We study a nanobody, a single-domain antibody, against the ferric uptake regulation protein (Fur), a bacterial regulator that responds to iron. The structures and the binding outcomes below all come out of a computer model; none is a laboratory measurement.

The target chain: MEKRHTIEFYKKLGLKITPQRLAILEYLENNRDHPSAEDIYNALKDRFPSMSFATVYNTLEVLMEKGLVKELGIDSSKKRFDPVVHTHHHFICKKCGRILDVERNFEITIPPELKDCDIVDFQVVFSGFCPNCKNK

The starting binder: QVQLVESGGGLVQAGGSLRLSCAASGITEIPPNSAWYRQDPGKQRALVARIILLSSIRYDDSVKGRFTISRDNAKNTVHLQMNSLKPEDTAVYYCNAEAAETGREYWGQGTQVTVSS

A model of the two together, with the target as the first chain:
Amino acid sequence: MEKRHTIEFYKKLGLKITPQRLAILEYLENNRDHPSAEDIYNALKDRFPSMSFATVYNTLEVLMEKGLVKELGIDSSKKRFDPVVHTHHHFICKKCGRILDVERNFEITIPPELKDCDIVDFQVVFSGFCPNCKNK
Amino acid sequence: QVQLVESGGGLVQAGGSLRLSCAASGITEIPPNSAWYRQDPGKQRALVARIILLSSIRYDDSVKGRFTISRDNAKNTVHLQMNSLKPEDTAVYYCNAEAAETGREYWGQGTQVTVSS
Repeated sequence: MEKRHTIEFYKKLGLKITPQRLAILEYLENNRDHPSAEDIYNALKDRFPSMSFATVYNTLEVLMEKGLVKELGIDSSKKRFDPVVHTHHHFICKKCGRILDVERNFEITIPPELKDCDIVDFQVVFSGFCPNCKNK
Repeated sequence: QVQLVESGGGLVQAGGSLRLSCAASGITEIPPNSAWYRQDPGKQRALVARIILLSSIRYDDSVKGRFTISRDNAKNTVHLQMNSLKPEDTAVYYCNAEAAETGREYWGQGTQVTVSS
């Protein structure tokens, strides 16, 4: 069954596997809402009464260290997390905080100031009001 | 050196099928979040299919039901099964992955898919 292969894969990456960590990974795999640690905690706390906010956040830190999740620095009110770590872009709604994926690339000329740098990432962030918020 | 190599492209008649493969070398496992992109002449690369982490899958709406992305962890490969091909599927297809340790994004050289009517 896929669960055994999933556990074996994460173990090969050096991730210690617990039921709580698997639940966090499953939530991230199936949720494109770009959750905060608080969102993850609130979604899972009834299934895992012993889970703390610290457990969720420490797990996210380990996942970031292993390159399985990245932190999005686009919501000033709380840290948001994305399991899609490759370069892609986002929209954030200034009213409700909804983050949407923008899956198109953009042509960016690397500025001369950076020509000797090893550029590994860039982000285009659109901000404004989503369809639900733009007339309210 | 991390290298991604696509294969399986070619010329096929409309309604036909192709299976694209992406093999990784220079790393022990393909990182999570493997993806296929396409590029039309004069346009930017656009997402076709993505595996989120290990198993959750997202498709562009234009390919849902016709294309299937999969990963073979034993062979360290990612595949795109392309069925019911249409002339508008003609493009260069790229495999994409990111190495966890460096944060670096890797792209293959691309493989041409041409669908004739």

Residues are numbered sequentially along each chain. Three loops, CDR1 to CDR3, usually do most of a nanobody's binding. Here CDR1 includes positions 29 to 33, CDR2 positions 50 to 58, and CDR3 positions 96 to 105. The starting design has no settled place on the target: the model cannot dock it with confidence, so we cannot say what its residues touch. It is our first template, and each variant is compared with the template of the moment.

## Variant 1: Arg58Pro and Arg104Leu

Two arginines are replaced, one in CDR2 and one in CDR3. Neither has a known partner, since the template is unplaced. The double variant is a predicted drop; it binds the target worse, and the template stays. No reliable pose appears, so contacts explain nothing. Both substitutions remove a positive charge, which may be part of the cost.

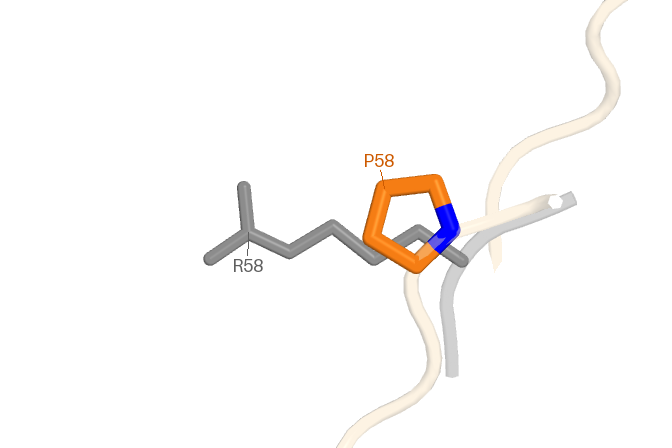
Close-up of Arg58Pro, old binder laid onto the new pose, with the old side chain gray and the new one orange; no target residue is close enough to be drawn. Dashes in these pictures mark polar contacts in a single prediction; the discussion ignores those that don't recur across predictions.

## Variant 2: Ser56Gly and Gly103Gln

CDR2 loses a small polar side chain at 56, while CDR3 gains a longer polar one at 103. The old contacts are unknown. Looking at this pair, the predicted binding verdict is unfavorable, and the template is kept. The pose is still uncertain, so we cannot tell which substitution hurts.

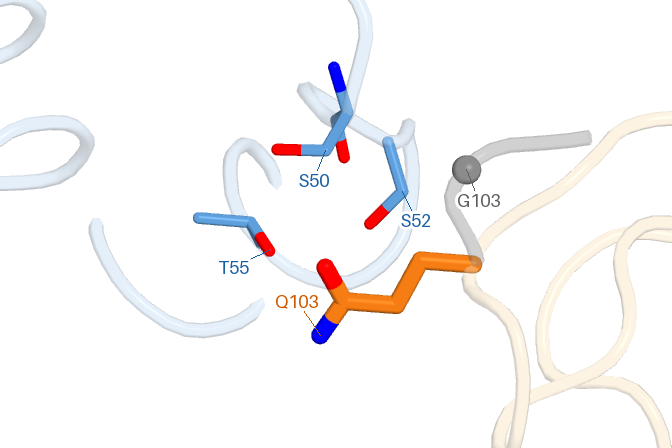
Close-up of Gly103Gln, old binder laid onto the new pose, with target residues Ser50, Ser52 and Thr55.

## Variant 3: Ile52Gly and Ser55Gly

Both substitutions place glycine in CDR2, at positions whose partners are not yet visible. For the binder in complex with the target, this variant is modelled as an affinity-reducing change, so the template stands. There is again no dependable pose. Plausibly, two glycines make the loop too flexible and strip it of side chains that could bind.

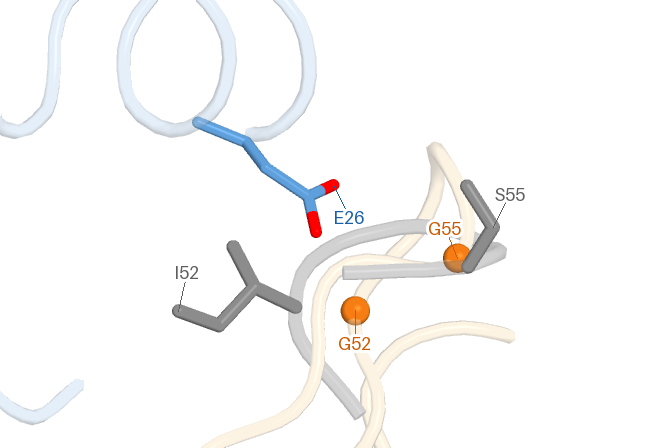
Close-up of Ile52Gly and Ser55Gly, old binder laid onto the new pose, with target residue Glu26.

## Variant 4: Ser55Lys and Arg104Phe

A small polar residue in CDR2 becomes a long, charged one, and a CDR3 arginine becomes aromatic. The template offers no contacts to compare. When introduced into this binder, the pair is predicted to impair binding to the target, and we discard it. The model finds no trustworthy placement, and the cause stays open.

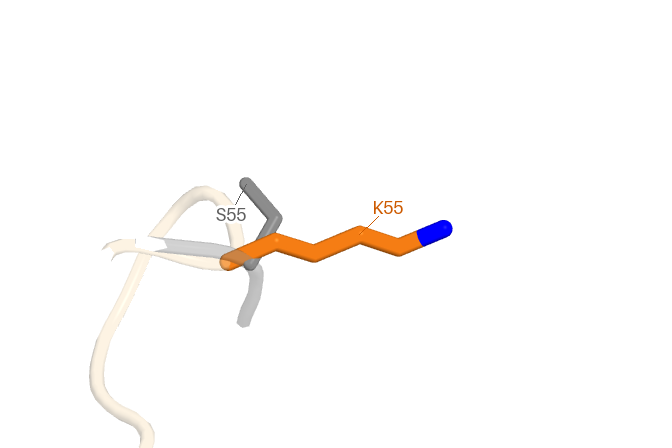
Close-up of Ser55Lys, old binder laid onto the new pose; no target residue is close enough to be drawn.

## Variant 5: Ile52Gly, Leu54Val and Ile57Thr

Three CDR2 residues shrink or become more polar; what they touched is unknown. Basically, the trio pushes predicted binding downward, and the template remains. The placement is still unresolved. The loop gives up nonpolar surface at all three positions, a reasonable suspect, though no single substitution can be blamed.

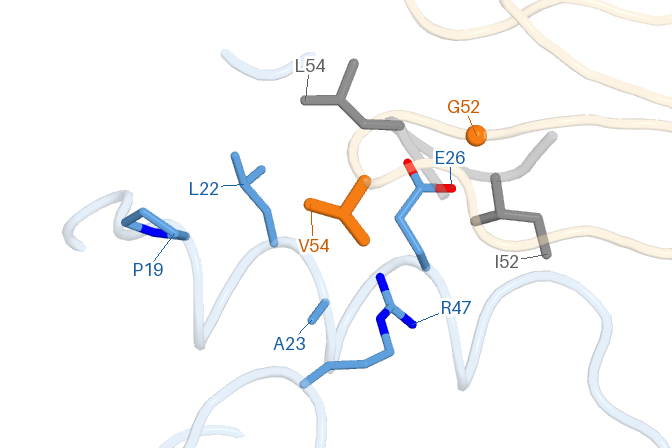
Close-up of Leu54Val and Ile52Gly, old binder laid onto the new pose, with target residues Pro19, Leu22, Ala23, Glu26 and Arg47.

## Variant 6: Ile30Ser and Arg50Ala

CDR1 trades a nonpolar side chain for a polar one, and CDR2 loses a long positive one. Neither has an assigned partner. The variant is a predicted drop; it binds the target worse, and the template is unchanged. No firm pose emerges. Losing both greasy surface and charge may weaken the binder, but the two effects are not separated.

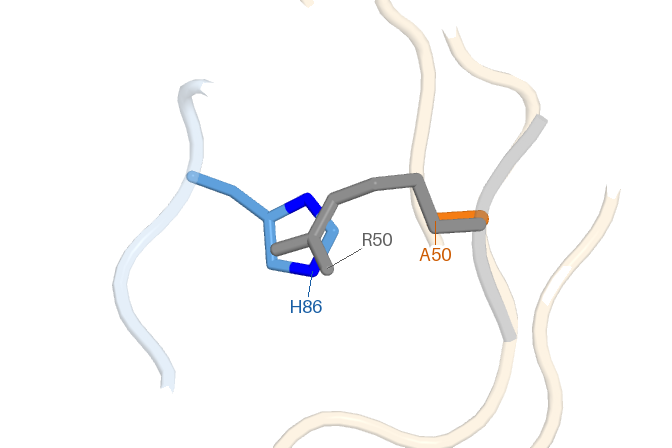
Close-up of Arg50Ala, old binder laid onto the new pose, with target residue His86.

## Variant 7: Ile30Val, Pro32Ala and Gly103Gln

Two CDR1 residues are trimmed, and glutamine returns at 103 in CDR3. The template still shows no contacts. Looking at the three together, the predicted verdict is unfavorable, so none is carried forward. The docking stays unsure. Replacing proline with alanine probably loosens CDR1, but the contacts cannot confirm that this matters.

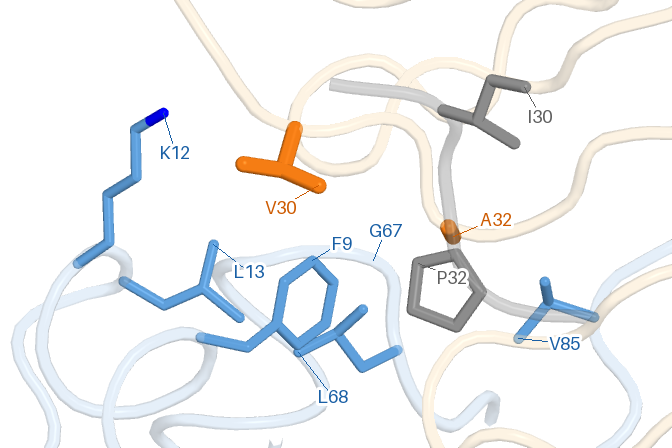
Close-up of Pro32Ala and Ile30Val, with target residues Phe9, Lys12, Leu13, Gly67, Leu68 and Val85.

## Variant 8: Pro32Ala, Asn33Ser and Arg58Asn

CDR1 changes at two neighboring positions, and CDR2 swaps a charged residue for a neutral polar one. Their old partners are unknown. For the binder in complex with the target, this variant is computed to be an affinity-reducing change, and the template holds. With no clear pose, the contacts cannot say which of the three is responsible.

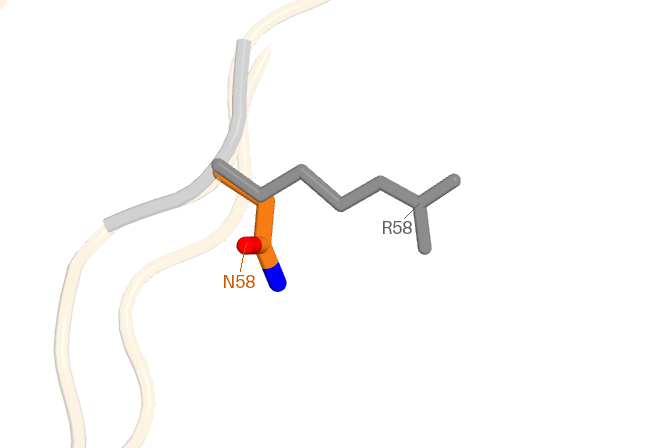
Close-up of Arg58Asn, old binder laid onto the new pose; no target residue is close enough to be drawn.

## Variant 9: Arg58Asn and Gly103Gln

Both substitutions have appeared before, but not together. The template's arginine and glycine have no assigned contacts. When introduced into this binder, the pair is predicted to improve binding, and it becomes the new template. The binder now has a readable pose. The Gln103 side chain hydrogen-bonds to the backbone of target Glu65, while Asn58 holds no lasting contact. Glutamine can form a bond that glycine, lacking a side chain, cannot; still, the gain belongs to the pair.

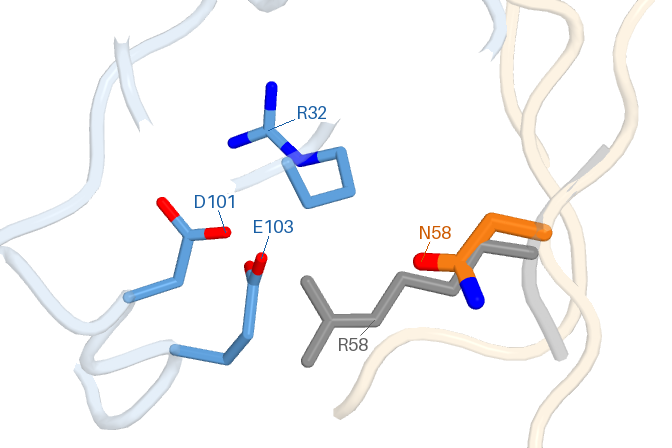
Close-up of Arg58Asn, with target residues Arg32, Asp101 and Glu103.

## Variant 10: Glu29Ile and Arg50Glu

In the template, the binder's Glu29 packs against target Phe9 and forms a salt bridge with Lys12. Arg50 packs on Val84 and His86, hydrogen-bonds to His86, and forms a salt bridge with target Glu103. Basically, the pair pushes predicted binding sharply downward, and the template stays. The confident pose is gone. Arg50Glu likely sets a negative charge against target Glu103, though Glu29Ile also gives up a salt bridge.

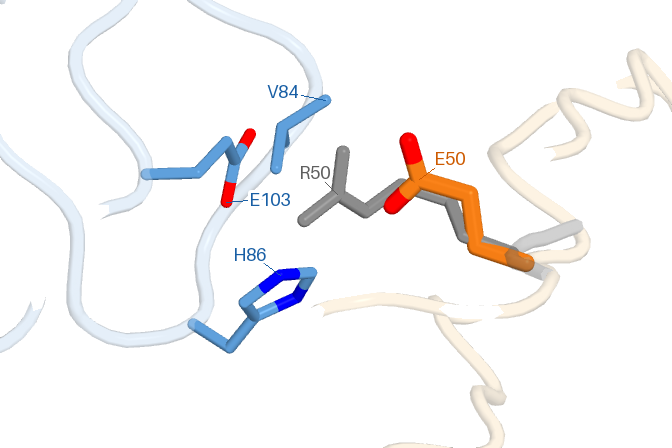
Close-up of Arg50Glu, laid onto the earlier design's pose, with target residues Val84, His86 and Glu103.

## Variant 11: Ile30Thr and Leu53Lys

Ile30 makes only light contact with target Phe9, whereas Leu53 in CDR2 packs against target Leu28, Glu29 and Pro83. The variant is a clear predicted drop; it binds the target much worse and is set aside. The pose dissolves. Lysine probably suits the nonpolar part of this pocket poorly, although Ile30Thr may contribute.

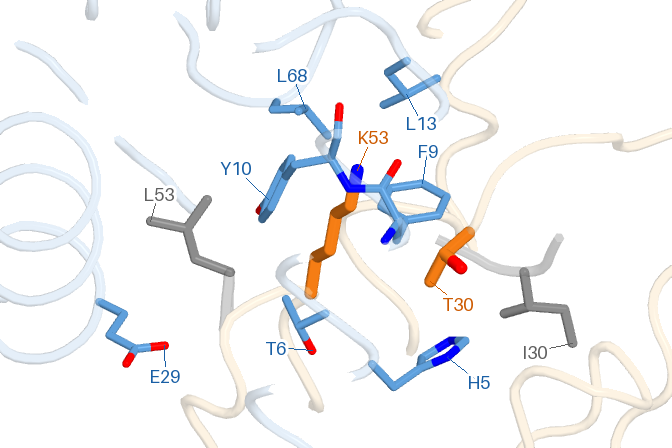
Close-up of Leu53Lys and Ile30Thr, laid onto the earlier design's pose, with target residues including Thr6, Phe9, Tyr10, Glu29 and Leu68.

## Variant 12: Arg50Tyr and Leu54Asp

Arg50 has the His86 and Glu103 contacts described above. Leu54 packs on target Thr6, Tyr10, Leu25 and Glu29, and its backbone hydrogen-bonds to Thr6 and Glu29. Looking at the pair, the predicted verdict is strongly unfavorable, and the template is retained. No confident placement survives. Tyrosine cannot replace arginine's charge, and aspartate brings a negative charge near target Glu29; either could be costly.

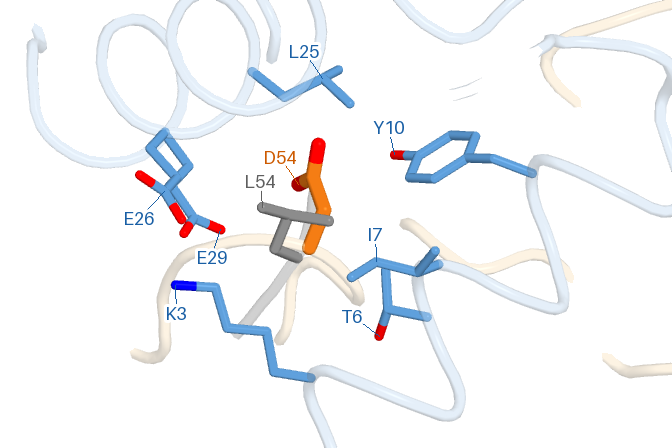
Close-up of Leu54Asp, laid onto the earlier design's pose, with target residues including Thr6, Tyr10, Leu25 and Glu29.

## Variant 13: Arg50Asn, Ser55Ile and Asn96Asp

Arg50 keeps its role at target His86 and Glu103. The backbone of Ser55 hydrogen-bonds to target Glu29, and Asn96 in CDR3 lightly grazes His86. For the binder in complex with the target, this variant is modelled as a strongly affinity-reducing change, so the template does not move. The pose is lost. Neutral asparagine cannot keep arginine's salt bridge, a likely but not isolated cause.

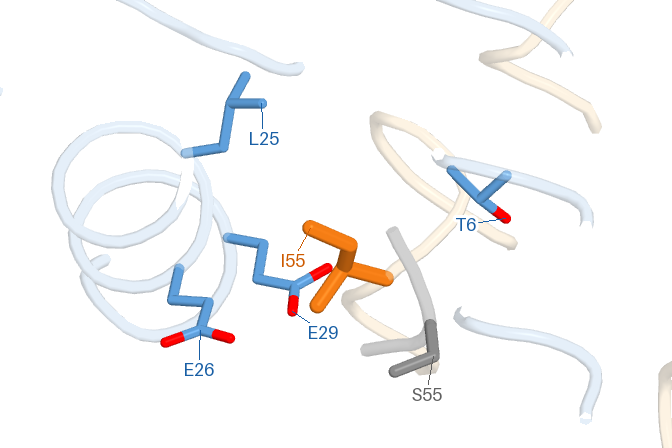
Close-up of Ser55Ile, laid onto the earlier design's pose, with target residues Thr6, Leu25, Glu26 and Glu29.

## Variant 14: Ile30Val and Leu54Val

Two nonpolar residues each become slightly smaller. Ile30 only skims target Phe9; Leu54 has the packing and backbone bonds listed under variant 12. When introduced into this binder, the pair is predicted to improve binding, and it becomes the template. Val30 now packs on Phe9. Val54 packs on Met1, Thr6, Phe9 and Tyr10, keeping its backbone bond to target Glu29 but losing the one to Thr6. Elsewhere, the Asn33 side chain gains hydrogen bonds to the backbone of Pro83 and Val85, while Tyr37 loses one to His86. The smaller side chains may let the loops settle more closely, but the two effects are not separated.

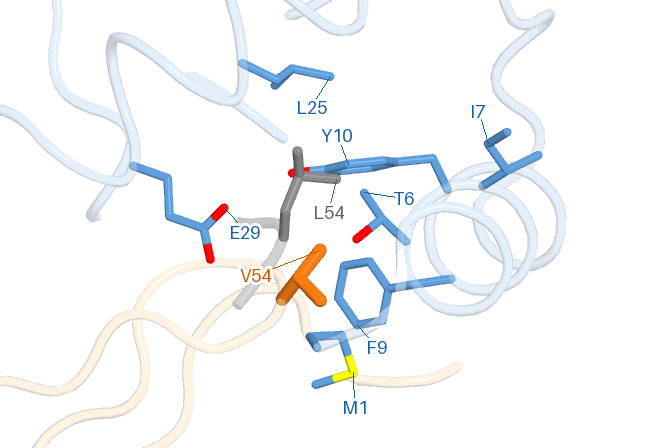
Close-up of Leu54Val, with target residues including Met1, Thr6, Phe9, Tyr10 and Glu29.

## Variant 15: Pro32Ala and Ser56Gly

Pro32 lies lightly against target Phe9, Gly67, Leu68 and Val85. Ser56 hydrogen-bonds to target Glu29 through both its backbone and its side chain. Basically, the pair pushes predicted binding steeply downward, and the template stays. The confident pose disappears. Glycine has no side chain to make the Ser56 side-chain bond, which may explain part of the loss.

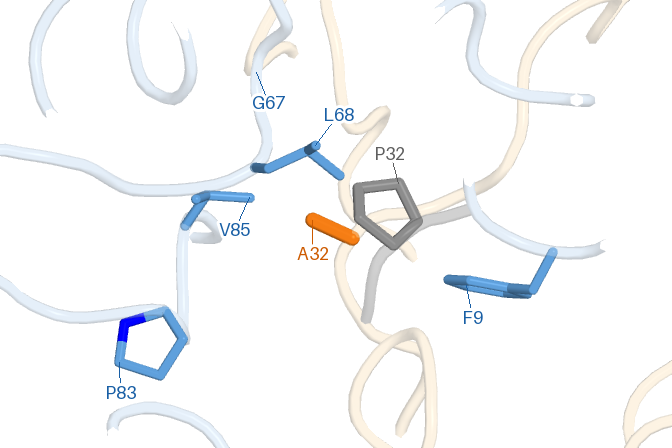
Close-up of Pro32Ala, laid onto the earlier design's pose, with target residues Phe9, Gly67, Leu68, Pro83 and Val85.

## Variant 16: Glu29His, Asn33Arg and Leu53Lys

The binder's Glu29 now packs on target Leu13. Asn33 packs on His86 and bonds through its side chain to the backbone of Pro83 and Val85, while Leu53 packs on target Glu29 and Pro83. The variant is a marked predicted drop; it binds the target much worse, and the template is kept. No reliable pose remains. Arginine is probably too bulky for asparagine's place, but three substitutions share the result.

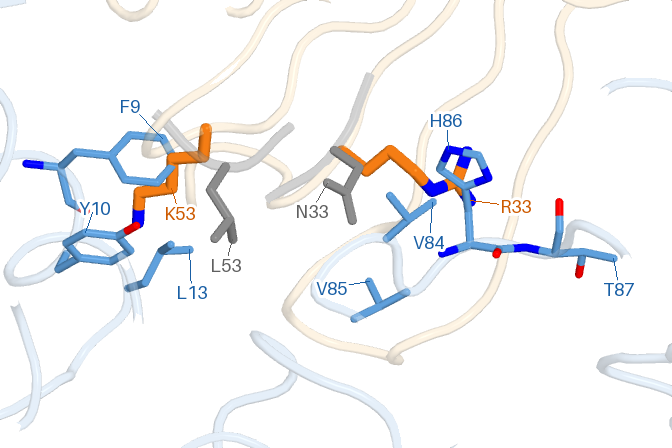
Close-up of Leu53Lys and Asn33Arg, laid onto the earlier design's pose, with target residues including Phe9, Leu13, Val85, His86 and Thr87.

## Variant 17: Glu29Tyr, Glu98Val and Glu105Thr

Three binder glutamates are replaced. Glu29 packs on target Leu13. Glu98 packs on Val85 and His86, with a side-chain bond to the backbone of His86. Glu105 packs on His86 and Thr87 and hydrogen-bonds to Thr87. Looking at the trio, the predicted verdict is strongly favorable, and it becomes the template. Tyr29 now packs on Lys12, Leu13 and Gly14. Val98 keeps its packing but loses its hydrogen bond, and Thr105 preserves the contacts of Glu105. Tyrosine's larger aromatic surface plausibly helps at 29, though the gain belongs to all three.

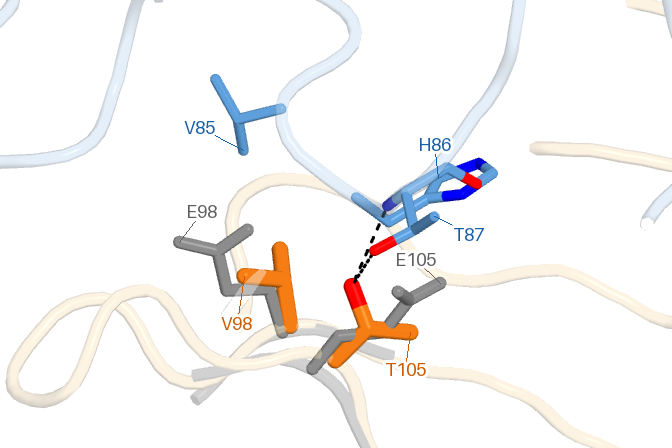
Close-up of Glu105Thr and Glu98Val, with target residues Val85, His86 and Thr87.

## The final design and its lessons

The last template is the overall best, predicted to bind far better than the starting design, with moderate confidence in its interface. It carries Glu29Tyr, Ile30Val, Leu54Val, Arg58Asn, Glu98Val, Gly103Gln and Glu105Thr.

The final binder: QVQLVESGGGLVQAGGSLRLSCAASGITYVPPNSAWYRQDPGKQRALVARIILVSSINYDDSVKGRFTISRDNAKNTVHLQMNSLKPEDTAVYYCNAVAAETQRTYWGQGTQVTVSS

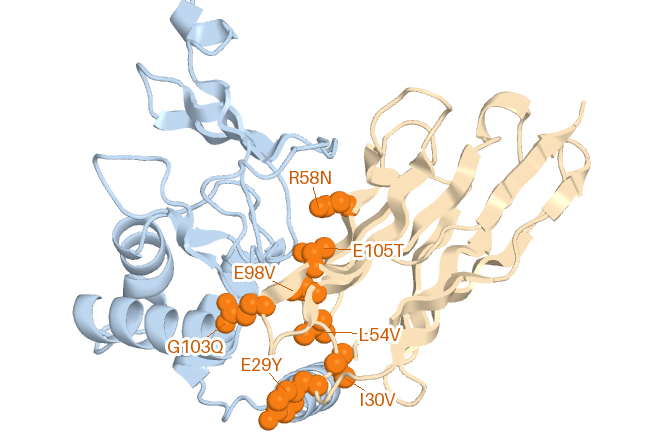
The whole final complex, target pale blue and binder pale orange, with the side chains that differ from the start as orange spheres.

What does this target want from a binder? The predictions favor a long, positive side chain at 50, where arginine meets His86 and Glu103. Alanine, glutamate, tyrosine and asparagine all accompany losses there, though never alone.

At 53 and 54 they favor nonpolar residues: leucine against Glu29, Leu68 and Pro83, and valine against Thr6, Phe9 and Tyr10. Charge at either position coincides with a loss. Serines at 55 and 56 suit the hydrogen bonds to target Glu29, and every replacement tried there sits in a losing variant.

In CDR1, the model favors an aromatic residue at 29 beside Lys12 and Leu13, a compact nonpolar one at 30 against Phe9, proline at 32, and asparagine at 33, whose side chain reaches the backbone of Pro83, Val85 and His86. In CDR3, it favors a polar glutamine at 103 for the backbone of Met64, and arginine at 104, which pairs with Asp118. Small residues at 98 and 105 fit beside His86.

The choices to avoid are glycine in CDR2, negative charge facing target Glu29 or Glu103, and bulk at 33. Context matters too: Ile30Val, Leu54Val, Arg58Asn and Gly103Gln all appear in losing variants before they appear in winning ones. Since every variant combines substitutions, these are preferences to test one at a time, not settled rules.